The target is a bacterial (S)-ureidoglycine aminohydrolase cupin domain-containing protein.

Target sequence: MSNIVIKQLSDVEIDNMGILNWPIWTCEVSEFPWKYDVEESCLILEGEVSVAAGSDTVQIKAGEFVIFPKGLACVWKVTKPIRKHYQFGG

Starting nanobody, numbered sequentially along the chain: EVQLVESGGRLVRTGGSLRLSCAASGSTSSIHYMGWFRQAPGKEREVVALIDSRSGSKWHADFVKGRFTISRDNAKNTVYLQMNSLKPEDTAVYYCAAKVRSRADPYWGQGTQVTVSS

Predicted complex (target, then binder):
Amino acid sequence: MSNIVIKQLSDVEIDNMGILNWPIWTCEVSEFPWKYDVEESCLILEGEVSVAAGSDTVQIKAGEFVIFPKGLACVWKVTKPIRKHYQFGG
Amino acid sequence: EVQLVESGGRLVRTGGSLRLSCAASGSTSSIHYMGWFRQAPGKEREVVALIDSRSGSKWHADFVKGRFTISRDNAKNTVYLQMNSLKPEDTAVYYCAAKVRSRADPYWGQGTQVTVSS
Repeated sequence: MSNIVIKQLSDVEIDNMGILNWPIWTCEVSEFPWKYDVEESCLILEGEVSVAAGSDTVQIKAGEFVIFPKGLACVWKVTKPIRKHYQFGG
Repeated sequence: EVQLVESGGRLVRTGGSLRLSCAASGSTSSIHYMGWFRQAPGKEREVVALIDSRSGSKWHADFVKGRFTISRDNAKNTVYLQMNSLKPEDTAVYYCAAKVRSRADPYWGQGTQVTVSS
């Protein structure tokens, strides 16, 4: 397992965590390698991405809250342009 | 291609303060975040602090929270690490790092030695 965590959060949970105040990141259709120097938490607002880590590939799409663990080495394949809130650390 | 030059490492007493600088040059518009890592003798390199290049959002490792602060000069592609309340355990070579999307690993500077005496 890649240890990528995917959750569905309620509107109340999103508000309580202050996620809508986190910075926005966007990405067009592309493919690139990435290594997480720190844990990163994301709320996907738009798009779809395939994240390949070791032997596992995880599909991520709009509406999902995702936690990428520190040390994860992967390849991002963005298949629909991404817009997400993100925060370094937990 | 990104080049990074660290400066500011020196010998300081326990409880002292020190400020490290890192100037980035080259393809600096491609930088997603910059940061500081450190490597003590016999230990693996570890992340100390990060700063997002666009938003300025900061992250600090738990072992330095309240003591170290990362900051950035927006005009000069320079990041700083303010190091207060230094302990002998902070002795290490400090490396500046710049993360770009096209690479799994960051670009590294050559490092600057910080030595904290008791």

Nothing here is measured in a lab: the structures are predicted, and each effect is judged by a computed score.

The first design puts tyrosine in place of the nanobody's Asp52, a CDR2 residue that hydrogen-bonds to target Tyr86 and rests against both it and Phe88. The modelled interaction gets weaker, so the starting nanobody remains the current lead. Tyrosine touches both rings but loses the hydrogen bond, which suggests that a small polar partner suits Tyr86 better.

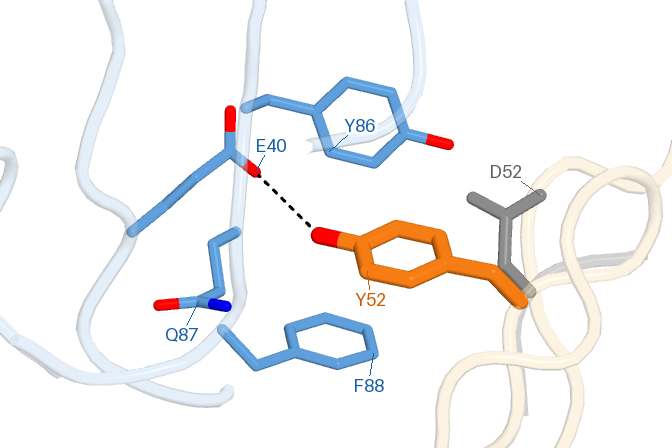
Tyrosine (orange) in place of Asp52 (gray), with target Tyr86 and Phe88 among the residues in blue. In every panel, a dashed line is a polar contact in that particular model; the discussion ignores those that don't recur across predictions.

The next design has arginine in place of Ser55, which lies against target Pro23 from CDR2. The score is essentially unchanged, and serine stays. Arginine keeps the proline contact, and binder Arg54 gains a hydrogen bond to the backbone of target Ile24, but binder Tyr33 comes off target Trp34, so gains and losses may cancel.

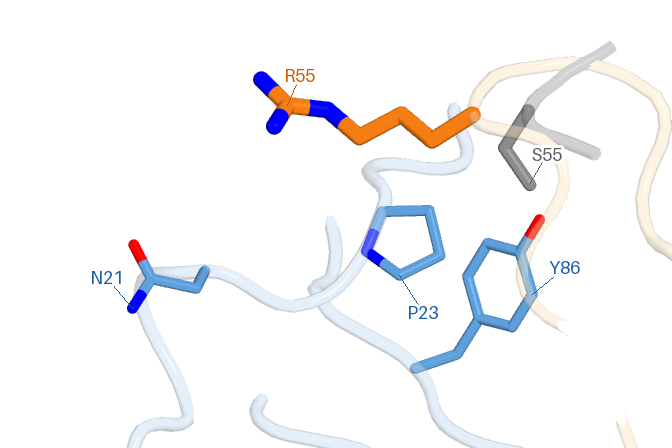
Arginine in place of Ser55, near target Asn21, Pro23 and Tyr86.

Asparagine in place of Ser57 alters a CDR2 residue that only grazes target Pro23 and Phe88. Predicted binding holds level, and the mutation is not kept. Asparagine sits more fully against Pro23, apparently to little benefit.

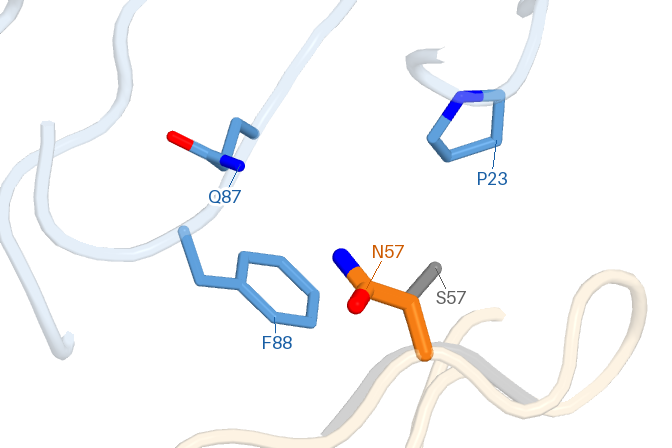
Asparagine in place of Ser57, near target Pro23, Gln87 and Phe88.

Four mutations then come together: isoleucine in place of Tyr33, methionine in place of Ser57, alanine in place of Trp59 and tryptophan in place of Lys99. Tyr33, in CDR1, touches target Trp34 and Phe88 and hydrogen-bonds to Asp37, while Trp59, in CDR2, covers target Val38 and Phe88. Lys99, in CDR3, lies along target Trp34, bonds to the Lys35 backbone and forms a salt bridge with Asp37. The design is far inferior by the score. It cannot be placed reliably on the target, plausibly because two aromatic rings and a charge pair disappear at once.

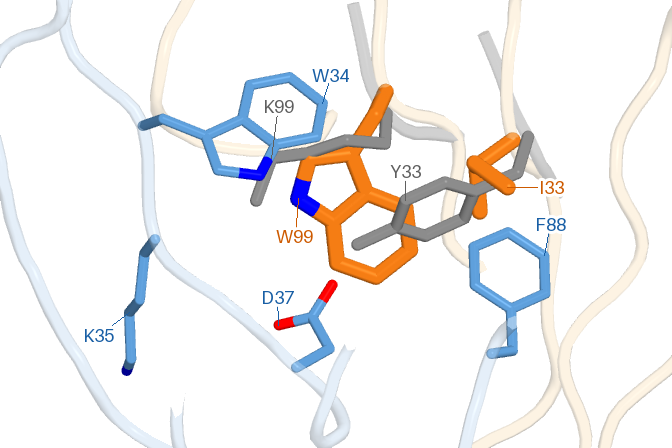
Isoleucine in place of Tyr33 and tryptophan in place of Lys99, overlaid on the earlier pose near target Trp34, Asp37 and Phe88.

Another design combines methionine in place of His32, leucine in place of Asp52, tyrosine in place of Trp59 and leucine in place of Arg103. His32, in CDR1, leans on target Trp34, and Arg103, in CDR3, brushes target Pro33. The combination is predicted to weaken binding. Methionine adds contact with target Trp25 and tyrosine keeps the partners of Trp59, but leucine cannot hydrogen-bond to target Tyr86. That loss may contribute, as in the first design.

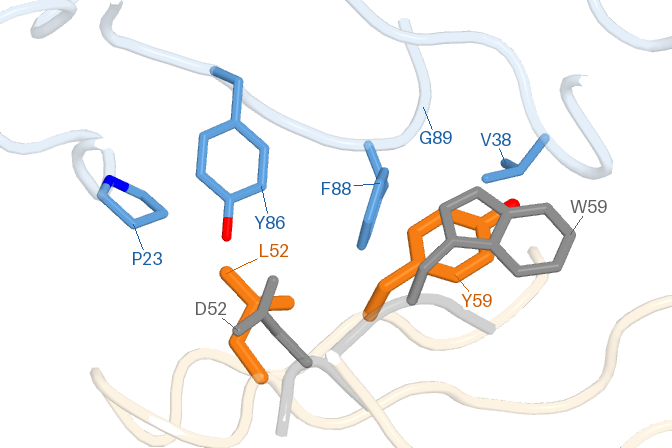
Tyrosine in place of Trp59 and leucine in place of Asp52, near target Val38, Tyr86 and Phe88.

Next comes tyrosine in place of each of Leu50, Asp52 and Arg101, with threonine in place of Ser57. Leu50, in CDR2, meets target Val38, and Arg101, in CDR3, meets target Phe32. The modelled interaction gets much weaker. No dependable bound arrangement emerges, so crowding by three new rings is only a possible explanation.

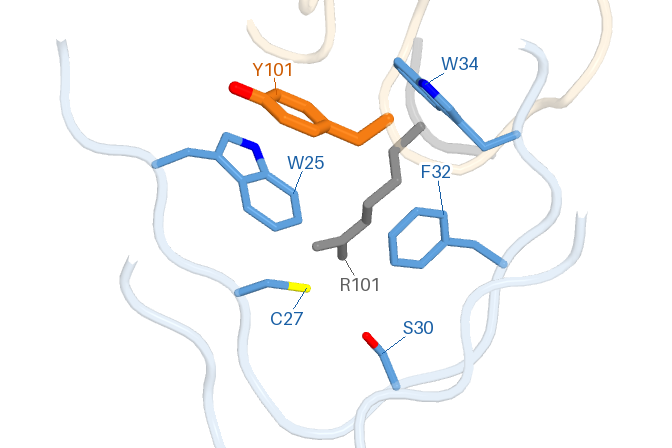
Tyrosine in place of Arg101, overlaid on the earlier pose near target Cys27, Phe32 and Trp34.

Lysine in place of Arg101, on its own, keeps a positive charge beside target Phe32. The design is comparable by the score and is not adopted. Lysine touches Phe32 and also target Cys27, suggesting that arginine's particular head group is dispensable.

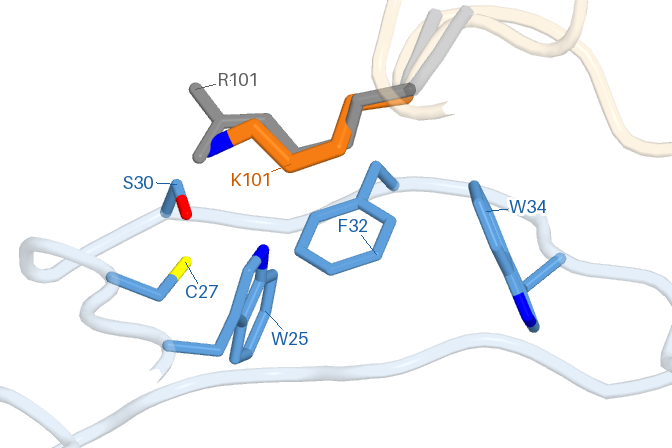
Lysine in place of Arg101, near target Cys27, Phe32 and Trp34.

A design confined to CDR3 has serine in place of both Lys99 and Asp105, threonine in place of Ser102 and leucine in place of Ala104. Lys99 supplies the salt bridge, Ala104 nestles against target Pro33 and Trp34, and Ser102 and Asp105 skim target Pro33 and Lys35, respectively. These mutations are expected to hurt badly. The binding geometry becomes uncertain, perhaps through loss of the salt bridge or added bulk at position 104.

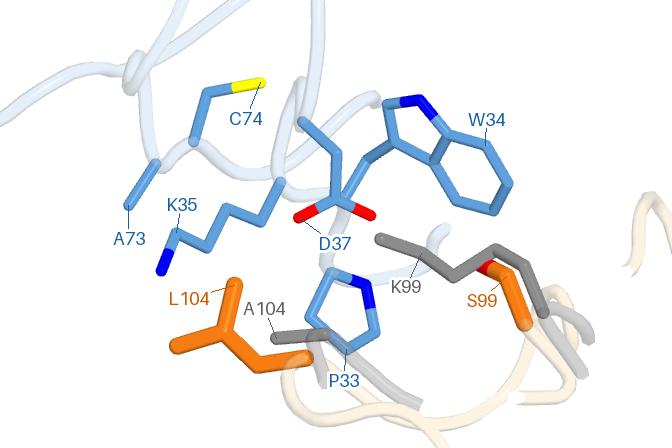
Leucine in place of Ala104 and serine in place of Lys99, near target Pro33, Trp34, Lys35 and Asp37.

Glutamine in place of His32 changes a CDR1 contact with target Trp34. The design is superior by the score and becomes the current lead. Glutamine still rests on Trp34, and elsewhere binder Ser55 gains a hydrogen bond to target Tyr86. The local contacts do not explain the gain, though a small shift in fit might.

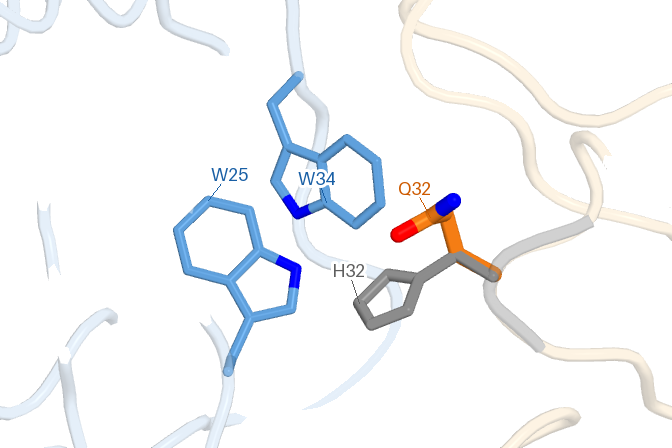
Glutamine in place of His32, near target Trp25 and Trp34.

Onto this lead go leucine in place of Tyr33, asparagine in place of Ser57, threonine in place of Val100 and proline in place of Arg101. Here Tyr33 engages target Trp34, Asp37 and Phe88, Val100 in CDR3 grazes target Trp34, and Arg101 touches target Cys27 and Phe32. The set is predicted to weaken binding greatly. Leucine retains only Phe88, and binder Ala104 loses a backbone hydrogen bond to target Lys35. The missing ring and a proline constraining CDR3 are both plausible causes.

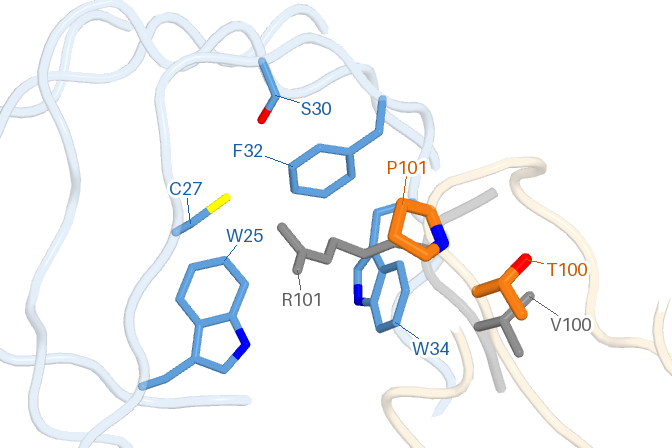
Proline in place of Arg101 and threonine in place of Val100, with target Cys27, Phe32 and Trp34.

Tryptophan in place of Asp52 returns to the residue hydrogen-bonded to target Tyr86. The result is far inferior by the score, with no trustworthy placement of the nanobody. Together with the tyrosine and leucine variants, this suggests that large, greasy side chains are poor substitutes for this aspartate.

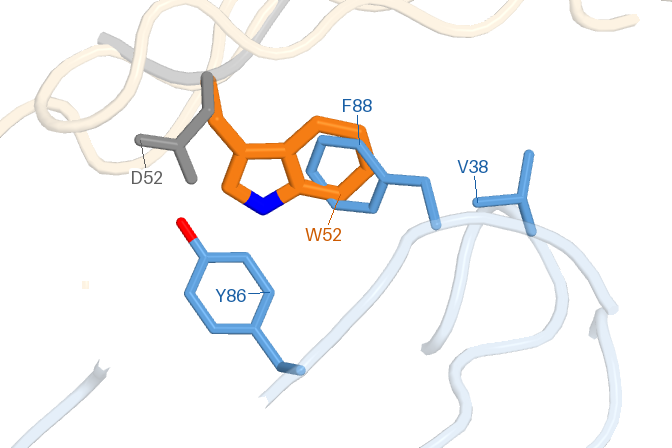
Tryptophan in place of Asp52, overlaid on the earlier pose near target Val38, Tyr86 and Phe88.

The following design has phenylalanine in place of Tyr33, threonine in place of Arg101, glycine in place of Ser102 and proline in place of Ala104. In the current lead, Tyr33 hydrogen-bonds to target Asp37, and Ala104 pairs backbone to backbone with target Lys35. The modelled interaction gets weaker. Phenylalanine sits among target Trp34, Tyr86 and Phe88, threonine keeps target Phe32, and proline meets target Pro33. Both hydrogen bonds are gone, however, which may explain the decline: phenylalanine lacks a hydroxyl, and proline lacks a backbone NH.

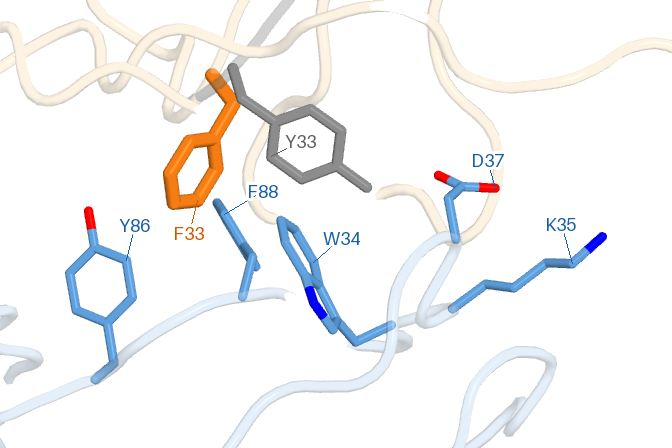
Phenylalanine in place of Tyr33, near target Trp34, Asp37, Tyr86 and Phe88.

Threonine in place of Val100 now appears alone, at a position with only glancing contact to target Trp34. It is expected to help, and joins Gln32 in the current lead. Threonine itself hardly reaches the target, but binder Ala104 gains contact with Trp34. Swapping a methyl for a hydroxyl may therefore act indirectly, through the shape of CDR3. Its earlier appearance shows how a useful mutation can be masked by its companions.

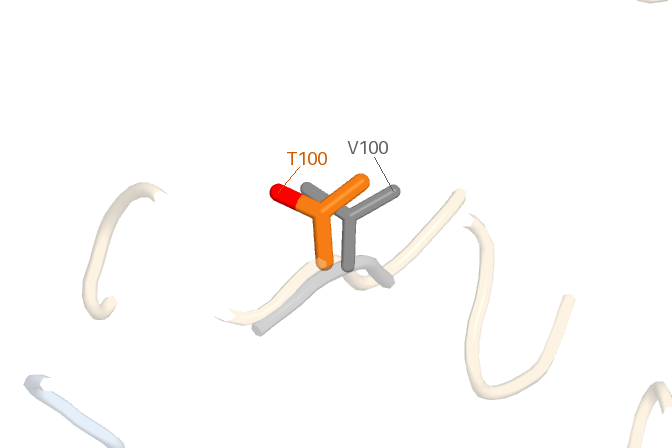
Threonine in place of Val100, with no target residue near enough to draw.

Then come histidine in place of Gln32, valine in place of Tyr33, asparagine in place of Ser57 and leucine in place of Arg101. Gln32 and Tyr33 both lie against target Trp34, Ser57 makes only light contacts, and Arg101 rests on target Phe32. The modelled interaction gets much weaker. Leucine spans Phe32 and Trp34, but histidine makes little contact, and valine loses the tyrosine's links to target Phe88 and Asp37. Every design with an aliphatic residue at position 33 has fared very poorly, which points to a need for the ring, although none isolates that change.

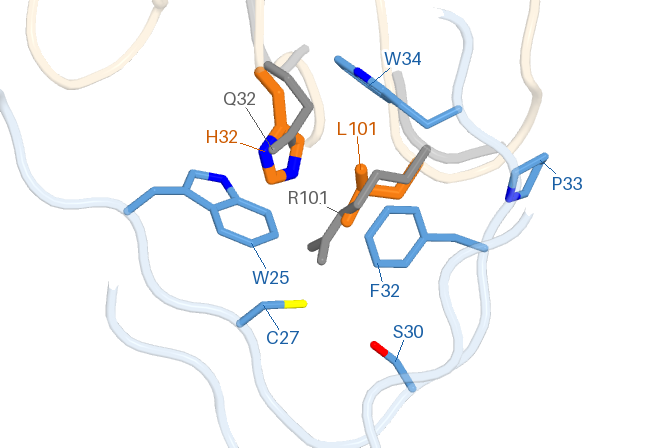
Leucine in place of Arg101 and histidine in place of Gln32, near target Trp25, Phe32 and Trp34.

Glutamate in place of Lys99 reverses the charge of a residue that contacts target Trp34, Lys35 and Asp37. This is predicted to weaken binding severely. No reliable complex is obtained, most likely because attraction to Asp37 turns into repulsion.

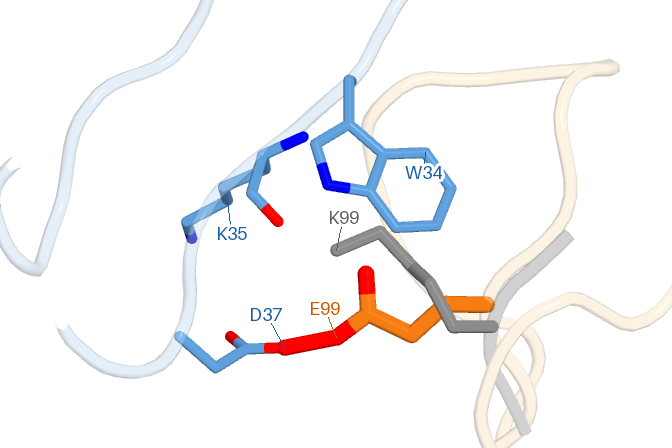
Glutamate in place of Lys99, near target Trp34, Lys35 and Asp37.

A further design brings glycine in place of Ser30, phenylalanine in place of Tyr33, leucine in place of Arg101 and asparagine in place of Pro106. Ser30, in CDR1, has no consistent target contact, and Arg101 meets target Phe32. Target Asp37 is hydrogen-bonded by Tyr33 and just brushed by Pro106 of CDR3. The modelled interaction gets stronger, and all four mutations enter the current lead.

Phenylalanine now nests among target Trp25, Trp34, Tyr86 and Phe88, leucine covers target Phe32 and Trp34, and asparagine hydrogen-bonds to Asp37. Binder Gln32 and Arg54 gain hydrogen bonds to target Trp25 and Thr26, respectively, while binder Ser55 loses its bond to Tyr86. Asparagine may take over the role of the tyrosine hydroxyl, compensation that the earlier phenylalanine design lacks, but no single mutation can be credited.

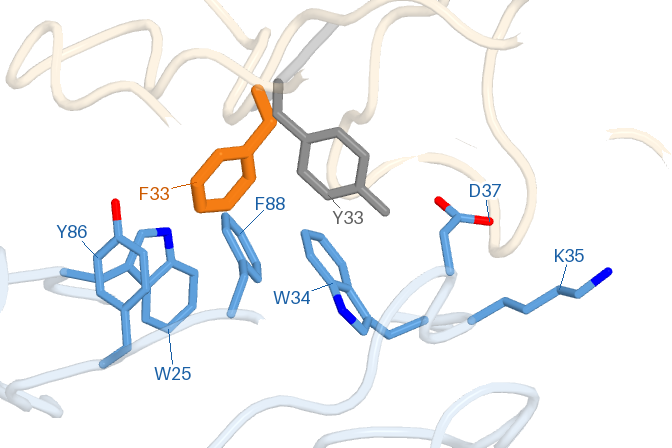
Phenylalanine in place of Tyr33, among target Trp25, Trp34, Asp37, Tyr86 and Phe88.

This design is the best overall, far superior to the start by the score and with a confidently predicted interface. It carries Gly30, Gln32, Phe33, Thr100, Leu101 and Asn106.

Final sequence: EVQLVESGGRLVRTGGSLRLSCAASGSTSGIQFMGWFRQAPGKEREVVALIDSRSGSKWHADFVKGRFTISRDNAKNTVYLQMNSLKPEDTAVYYCAAKTLSRADNYWGQGTQVTVSS

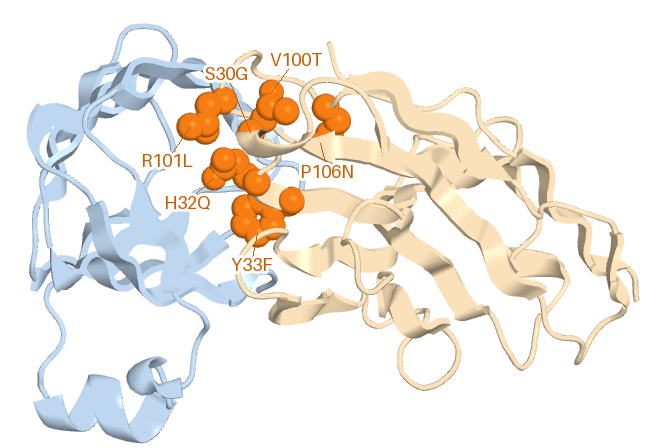
The final complex, with the target pale blue, the nanobody pale orange and side chains that differ from the start as orange spheres.

The predictions favor a binder that covers this target's aromatic strand residues while satisfying the polar groups beside them. Binder position 33 is best aromatic, facing target Trp34 and Phe88, and phenylalanine does well in a combination where Asn106 supplies a hydrogen bond to target Asp37. Position 99 calls for a positive lysine against that same aspartate, and position 52 for a small acceptor such as aspartate toward target Tyr86.

Around this core, the favored binder has Gln32 beside target Trp25, Trp59 over target Val38 and Phe88, threonine at 100, a side chain such as leucine at 101 against target Phe32, and Ala104 pairing with the backbone of target Lys35. The predictions argue against bulky residues at 52 and a negative charge at 99 and, less directly, against aliphatic residues at 33 and leucine or proline at 104.